# Pairing a minibinder with a strand of the cyanophage Pam3 plug protein

A tyrosine on an exposed β-strand marks this site, offering its backbone for strand pairing and its ring for side-chain contact. It belongs to the target, the cyanophage baseplate Pam3 plug gp18 domain-containing protein, which was modelled with an 81-residue minibinder. All structures and effects on binding described here were predicted by computer, not measured at the bench.

Target sequence: MTVPDRLIVDKSSIPCEMQIELAGEIFRIRFDYNALHDFFTATLSRRGKVVVYNEKIVYGKPLFASVWLGDGSYPAVDIIPLDLTGSVDRVTWETFGKEVFLWIDNGKEALR

Starting binder: GVTPDVNVTGDFDEFRIEVDLDPEPDPDDPDLYYARIAIYDKDDDLPGYYFFYLPVNGSETATVVDEDGGELTLTVYFRED

Co-folded model of the target and the binder:
Amino acid sequence: MTVPDRLIVDKSSIPCEMQIELAGEIFRIRFDYNALHDFFTATLSRRGKVVVYNEKIVYGKPLFASVWLGDGSYPAVDIIPLDLTGSVDRVTWETFGKEVFLWIDNGKEALR
Amino acid sequence: GVTPDVNVTGDFDEFRIEVDLDPEPDPDDPDLYYARIAIYDKDDDLPGYYFFYLPVNGSETATVVDEDGGELTLTVYFRED
Repeated sequence: MTVPDRLIVDKSSIPCEMQIELAGEIFRIRFDYNALHDFFTATLSRRGKVVVYNEKIVYGKPLFASVWLGDGSYPAVDIIPLDLTGSVDRVTWETFGKEVFLWIDNGKEALR
Repeated sequence: GVTPDVNVTGDFDEFRIEVDLDPEPDPDDPDLYYARIAIYDKDDDLPGYYFFYLPVNGSETATVVDEDGGELTLTVYFRED
């Protein structure tokens, strides 16, 4: 049995940037917050090149899904904003880091 | 609401762009629409994807900087049809 990993983001530190290794490849993710419309965005870069700029973090939708599912040029690793208790269904200032977390699915099964 | 038209302006001498507006508004905020702009360096087959979230009649200017320090400034305008 495997507990899913999550990406830890302190919303009080946004805008912030971190390096992450996803499926053996190093990425940089920058998080921003749109206070006028109350949503978060993510920017992804690889090897100094922007791959995705300013994509909204949408509840239940894997980050960068519109790019990751395109031509298969990226690993099938999902980062999904979810409330695993099911009590809320939106990523907002109020819910982010409280009920809603960025869960990482590395594509590996826990079966052994 | 009516799906807006998208106008993108900027200096595209060294870049090619493709604009893809989602005809449906944002599921969380029906006043917002979004566009994905694919920006190709002239020698690169793989684009960067740039997202803009704006109401009808909204606009935003962004500066795109690549790894070589080149800059492209573009303005995205969601015009009422």

In the starting model, the binder's fourth strand ran alongside the target's strand, with binder Tyr49 and Phe51 making backbone hydrogen bonds to the stretch from target Val51 to Asn54. A binder loop carried Asp26 and Asp28 to target Lys56, and Leu32 to target His37 and Phe39. Every mutation below was made in the binder, and each variant was built on and compared with the best design so far.

## The paired strand and the acidic loop

The first variant changed aspartate 28 to glutamate and tyrosine 49 to glutamate. Asp28 had formed salt bridges with target Lys56 and Arg90, while Tyr49 paired with the backbone of target Val51 and Tyr53. The mutations were predicted to be tolerated, but brought no gain and were not kept. Glu28 bridged only to Lys56, and Glu49 preserved the pairing and hydrogen-bonded to target Ser66. Position 49 probably contributed mainly through its backbone.

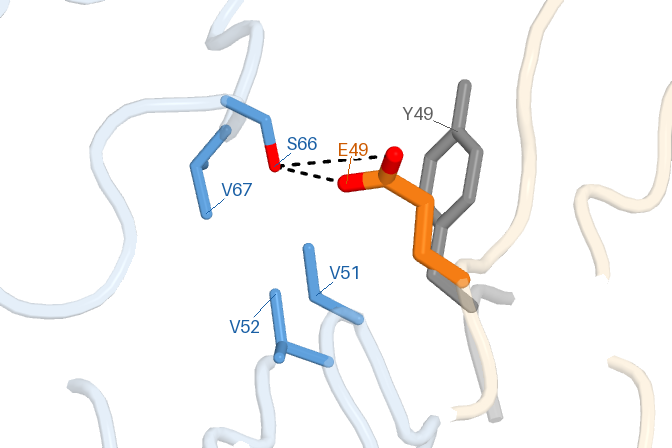
Tyrosine 49 to glutamate, with the old side chain in gray, the new one in orange, and target Val51, Val52, Ser66 and Val67 in blue. Throughout, dashed lines are the polar contacts of just the one model drawn; the text goes by what most predictions agree on, which may be fewer bonds.

Tyrosine 49 to proline altered the same strand position, alongside glutamate 67 to leucine in a loop that grazed target Arg47, Gly48 and Lys49. Predicted affinity decreased sharply. The pairing at position 49 vanished, Leu67 found no stable partner, and the binder shifted, losing its salt bridges to target Lys56. Proline has no amide hydrogen to donate, which made it the likelier cause.

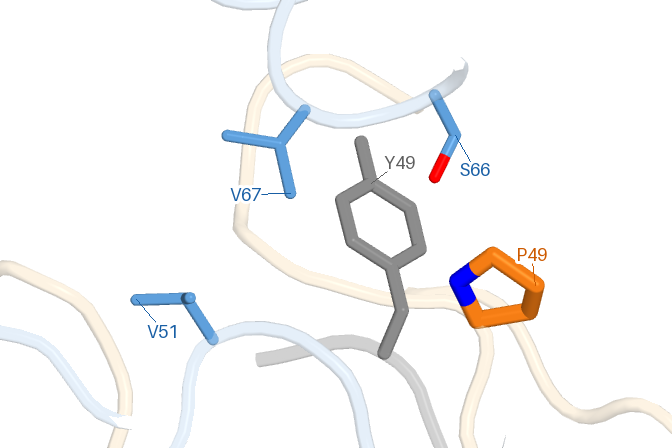
Tyrosine 49 to proline, beside target Val51, Ser66 and Val67.

Next came aspartate 26 to serine and phenylalanine 51 to valine. Asp26 had bridged to target Lys56, and Phe51 had rested against target Val52 and Glu55. This variant underperformed badly in silico. It could not be placed reliably on the target, so there were no trustworthy contacts to explain the result.

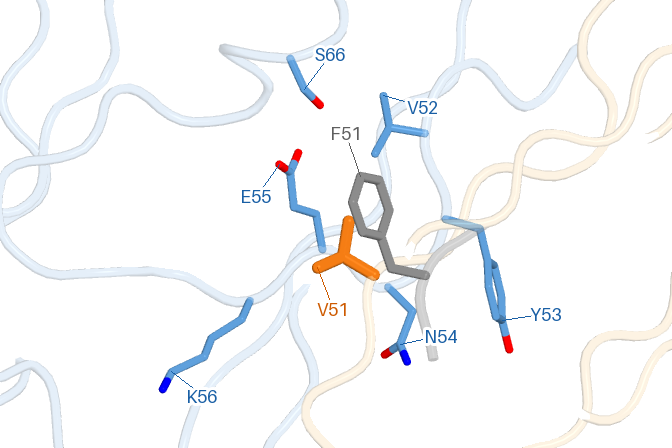
Phenylalanine 51 to valine, laid onto the earlier design's pose, with target Val52 through Lys56 and Ser66.

The same salt bridge and ring were replaced by aspartate 26 to glycine and phenylalanine 51 to histidine. Together they were expected to hurt. His51 kept the backbone bonds and lay against target Asn54 and Glu55, but Gly26 made no lasting contact and binder Asp28 lost its salt bridges too. A flexible glycine may have loosened the acidic loop.

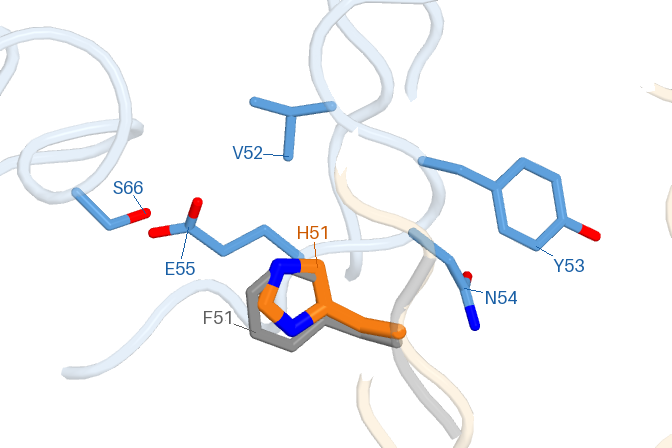
Phenylalanine 51 to histidine, near target Val52, Tyr53, Asn54 and Glu55.

## Around the target's aromatic side chains

Leucine 32 to methionine was combined with tyrosine 50 to leucine. Leu32 had touched target His37 and Phe39, and Tyr50 had leaned on target Val50 and Tyr53. The pair was predicted to be severely damaging. Met32 reached only His37 and Leu50 only Tyr53, while salt bridges from binder Asp28 to target Lys56 and binder Asp44 to target Lys49 disappeared. Both replacements were hydrophobic, suggesting that shape mattered at one or both positions.

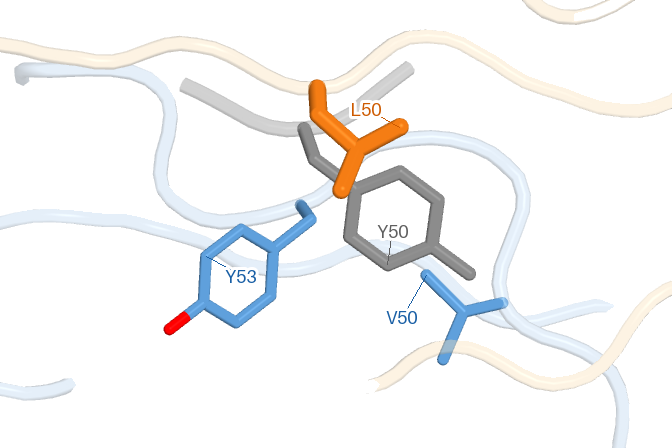
Tyrosine 50 to leucine, against target Val50 and Tyr53.

Within the loop, aspartate 28 to serine and leucine 32 to lysine replaced a partner of target Lys56 and Arg90 and a partner of target His37 and Phe39, respectively. A large decrease in predicted affinity followed. Ser28 only brushed Lys56, and Lys32 hydrogen-bonded to His37. Removing an acid while adding a base plausibly made the loop a poorer match for this positively charged patch.

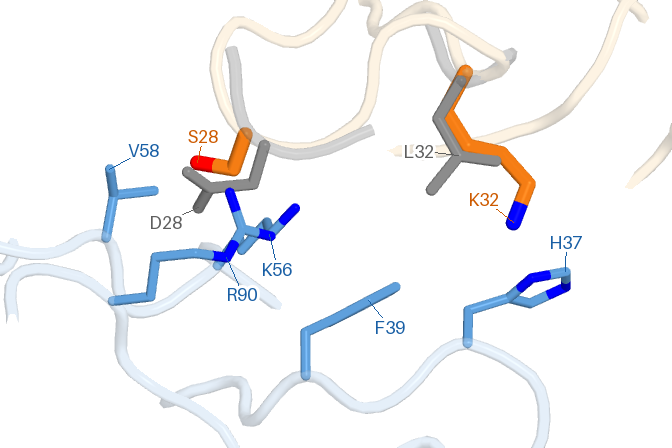
Aspartate 28 to serine and leucine 32 to lysine, with target His37, Phe39, Lys56 and Arg90.

Another variant changed tyrosine 49 to isoleucine, within the paired stretch, and tyrosine 53 to phenylalanine. The binder's Tyr53 had contacted target Phe39, Glu55 and Lys56 and hydrogen-bonded to the Lys56 backbone. In silico, the variant underperformed. Ile49 maintained the pairing, whereas Phe53 stayed against Phe39 and Lys56 without the hydrogen bond or the Glu55 contact. The missing hydroxyl was a reasonable suspect, though it was not tested alone.

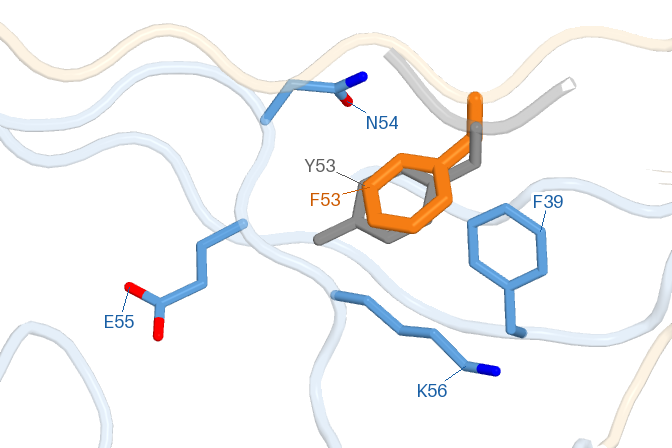
Binder tyrosine 53 to phenylalanine, among target Phe39, Asn54, Glu55 and Lys56.

Leucine 32 to lysine, at the contact with target His37 and Phe39, then appeared with tyrosine 49 to phenylalanine on the paired strand. The combination was expected to hurt binding. Phe49 added contacts with target Ser66 and Val67, but Lys32 touched only His37, and binder Asp28 lost its bridge to target Lys56. Again, a positive charge may have sat poorly in this loop.

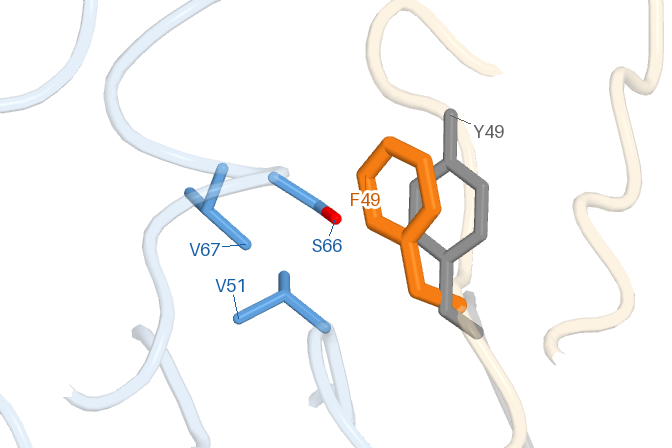
Tyrosine 49 to phenylalanine, beside target Val51, Ser66 and Val67.

## The middle of the strand and the neighboring loop

Aspartate 28 to threonine and phenylalanine 51 to leucine replaced the acid facing target Lys56 and Arg90 and the ring over target Val52 and Glu55. Predicted affinity was essentially unchanged, and the starting design stayed in place. Thr28 hydrogen-bonded to Lys56, while Leu51 retained the backbone bonds and the Glu55 contact. Apparently neither the charge at 28 nor the ring at 51 was indispensable.

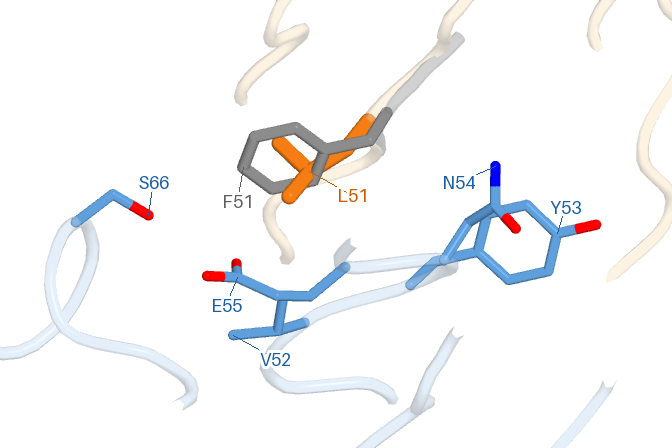
Phenylalanine 51 to leucine, with target Val52, Tyr53, Asn54 and Glu55.

Tyrosine 50 to proline and phenylalanine 51 to valine changed adjacent residues that together had covered target Val50, Val52, Tyr53 and Glu55. They were predicted to be highly damaging, and no dependable binding arrangement emerged. Proline could have distorted the strand, but the earlier variant carrying valine at 51 had also been impossible to place, so either mutation might have been responsible.

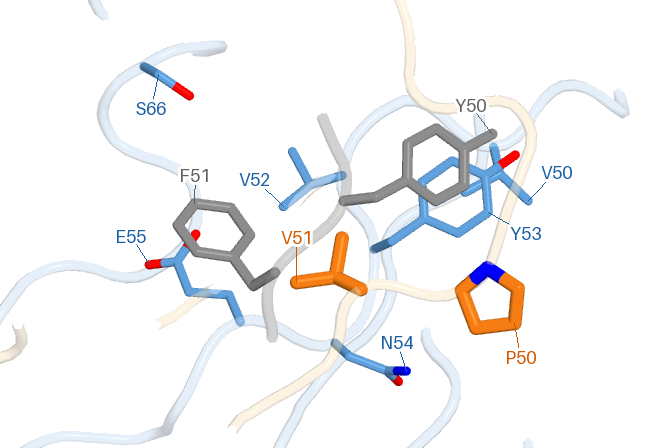
Tyrosine 50 to proline and phenylalanine 51 to valine, with target Val50 and Val52 through Glu55.

Leucine 32 to asparagine came with tyrosine 50 to arginine, altering the contacts with target His37 and Phe39 and with target Val50 and Tyr53. The variant underperformed by a wide margin in silico. Asn32 scarcely reached His37, and although Arg50 still lay on target Tyr53, the binder strand lost its hydrogen bonds to target Asn54 and Lys56. Leucine, proline and arginine at 50 had all accompanied large losses, hinting that an aromatic ring suited this position.

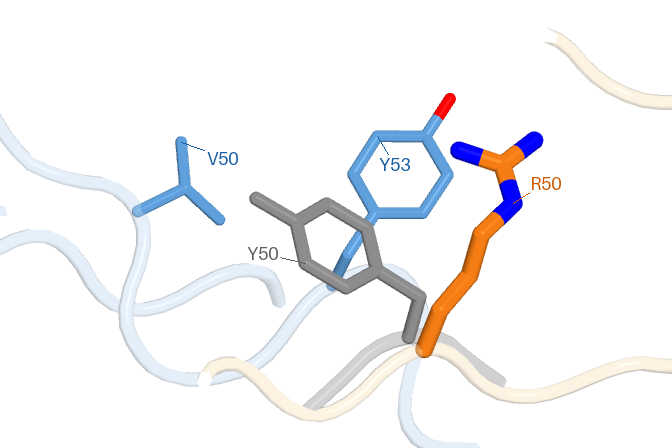
Tyrosine 50 to arginine, against target Val50 and Tyr53.

Aspartate 26 to alanine, at the bridge to target Lys56, was paired with phenylalanine 51 to leucine, over target Val52 and Glu55. Predicted affinity decreased. Ala26 had no persistent contact, while Leu51 kept its backbone bonds and touched target Asn54 and Glu55. Since Leu51 had been tolerated alongside Thr28, losing Asp26 was the more probable cause.

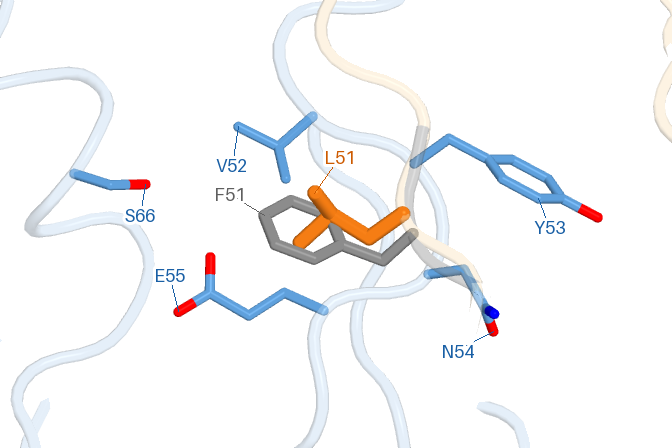
Phenylalanine 51 to leucine, near target Val52 through Glu55 and Ser66.

The next variant carried aspartate 28 to glutamate and leucine 32 to histidine, where the old residues had met target Lys56 and Arg90, and target His37 and Phe39. It outperformed the starting design in silico and became the best design so far. His32 lay against His37 and hydrogen-bonded to it, while Glu28 only skimmed Arg90. Binder Tyr34 gained a hydrogen bond to the target Lys56 backbone, and binder Arg36 gained one to target Ser66. These additions may have outweighed the losses, which included the Asp26 salt bridge and the contact from position 32 to Phe39.

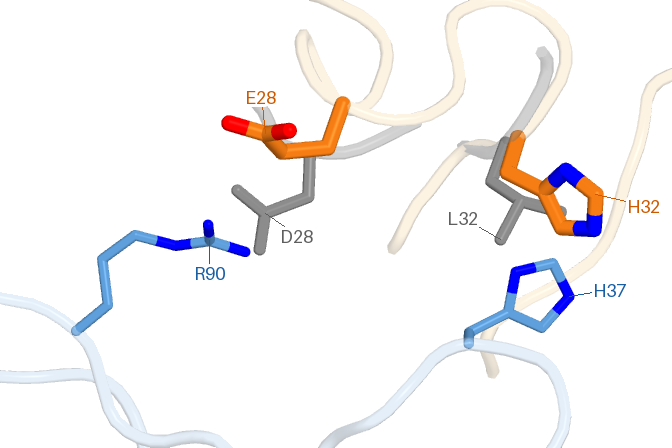
Aspartate 28 to glutamate and leucine 32 to histidine, with the old binder laid onto the new pose beside target His37 and Arg90.

## The binder's sheet and its flanking loops

With Glu28 and His32 carried forward, phenylalanine 51 to asparagine was combined with glutamate 67 to aspartate. Phe51 now touched target Val52, Asn54 and Glu55, and Glu67 made a backbone hydrogen bond with target Gly48. The mutations were expected to hurt greatly. Yet Asn51 kept the pairing and added a bond to the target Tyr53 backbone, while Asp67 held Gly48 and bridged to target Arg28. Apart from the lost touch on Val52, the contacts offered little explanation.

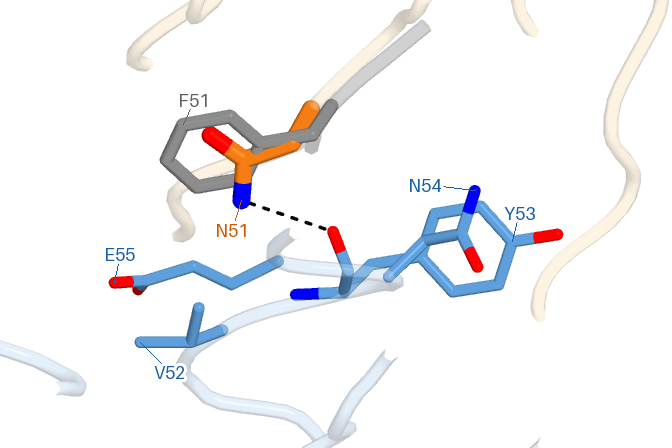
Phenylalanine 51 to asparagine, with target Val52, Tyr53, Asn54 and Glu55.

Glycine 48 to valine, at a strand position that hardly reached target Val51, accompanied glutamate 67 to aspartate, opposite target Gly48. Predicted affinity decreased steeply. Binder Val48 contacted target Val50 and Val51, but Asp67 let go of Gly48. Binder Asp29, Tyr34 and Asp45 also lost polar links to target His37, Lys56 and Arg46, respectively. The added bulk may have disturbed the fit, although the shorter acid at 67 was now common to two large losses.

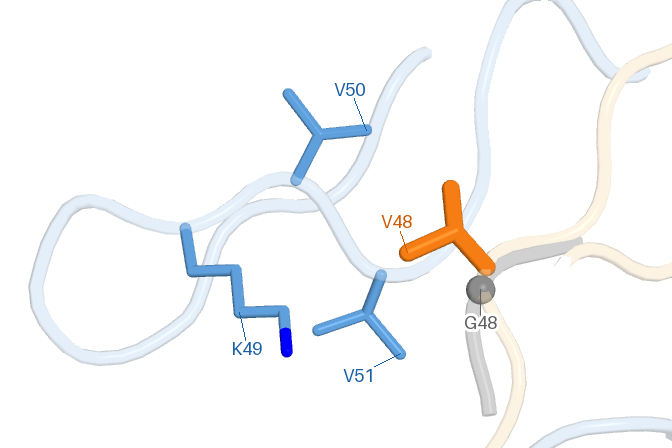
Binder glycine 48 to valine, beside target Lys49, Val50 and Val51.

Valine 8 to isoleucine changed a first-strand residue with no regular target contact, and alanine 62 to valine changed a fifth-strand residue touching target Tyr53. The variant was predicted to be strongly damaging. Ile8 remained out of contact and Val62 still met the tyrosine, but binder Val64 no longer did, and the links from binder Arg36 and Asp45 were lost. Larger side chains may have crowded the target ring or the binder's own fold.

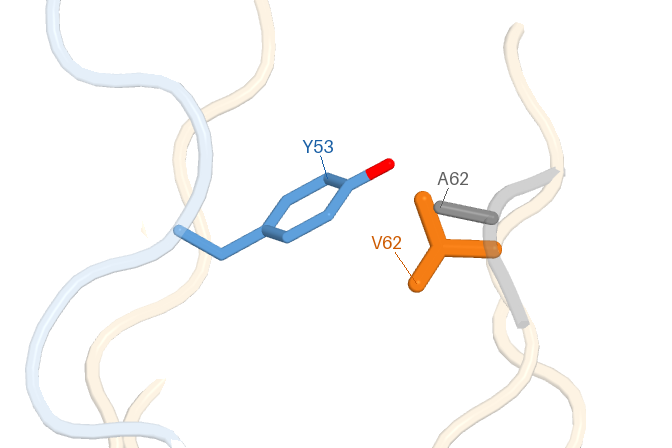
Alanine 62 to valine, next to target Tyr53.

Histidine 32 to leucine was then joined with phenylalanine 51 to asparagine. His32 had hydrogen-bonded to target His37, and Phe51 had lain across target Val52, Asn54 and Glu55. This pair was predicted to be advantageous and was kept. Leu32 again touched target His37 and Phe39, while Asn51 held the pairing, added a bond to the target Tyr53 backbone and restored the backbone bond to Asn54. Binder Asp26 and Glu28 bridged to target Lys56, and binder Tyr53 replaced Tyr34 in bonding to that lysine's backbone. Asparagine's different showing earlier could have reflected either the Asp67 or the His32 that accompanied it then.

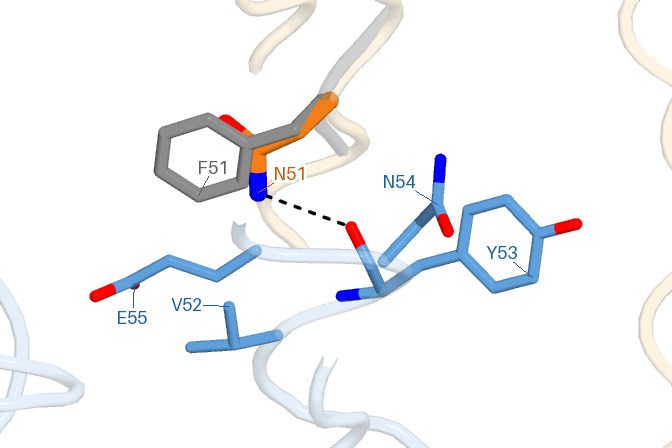
Phenylalanine 51 to asparagine, alongside target Val52 through Glu55.

## The whole interface

That last variant was the best overall, and it far outperformed the starting design in silico. With Leu32 restored, it differed from the start only by aspartate 28 to glutamate and phenylalanine 51 to asparagine, neither of which was tested alone. Its interface was predicted with confidence.

Final binder: GVTPDVNVTGDFDEFRIEVDLDPEPDPEDPDLYYARIAIYDKDDDLPGYYNFYLPVNGSETATVVDEDGGELTLTVYFRED

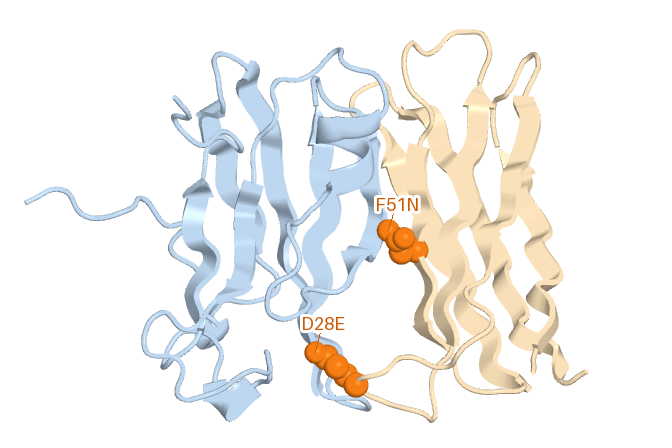
The final complex, with the target in pale blue, the binder in pale orange, and side chains that differ from the start as orange spheres.

The predictions favor a binder whose residues 49 to 51 form a regular strand paired with target Val51 through Asn54. Position 49 maintained that pairing with several side chains, though not with proline. Position 51 did best as an asparagine that could bond to the target backbone, in the company of Glu28, Leu32 and Glu67. Around the target's Tyr53 ring, the favored arrangement is tyrosine at 50, a small alanine at 62 and valine at 64.

Toward target Lys56 and Arg90, the predictions favor acids at binder positions 26 and 28, with more latitude at 28, and a tyrosine at 53 whose hydroxyl can reach the Lys56 backbone. Leucine at 32 covers target His37 and Phe39, with histidine a workable alternative. Since every mutation came with a partner, the things to avoid are inferences: proline in the paired strand, valine at 51, lysine at 32, loss of Asp26 or Tyr50, a shorter acid at 67, and extra bulk at 48, 62 or possibly 8.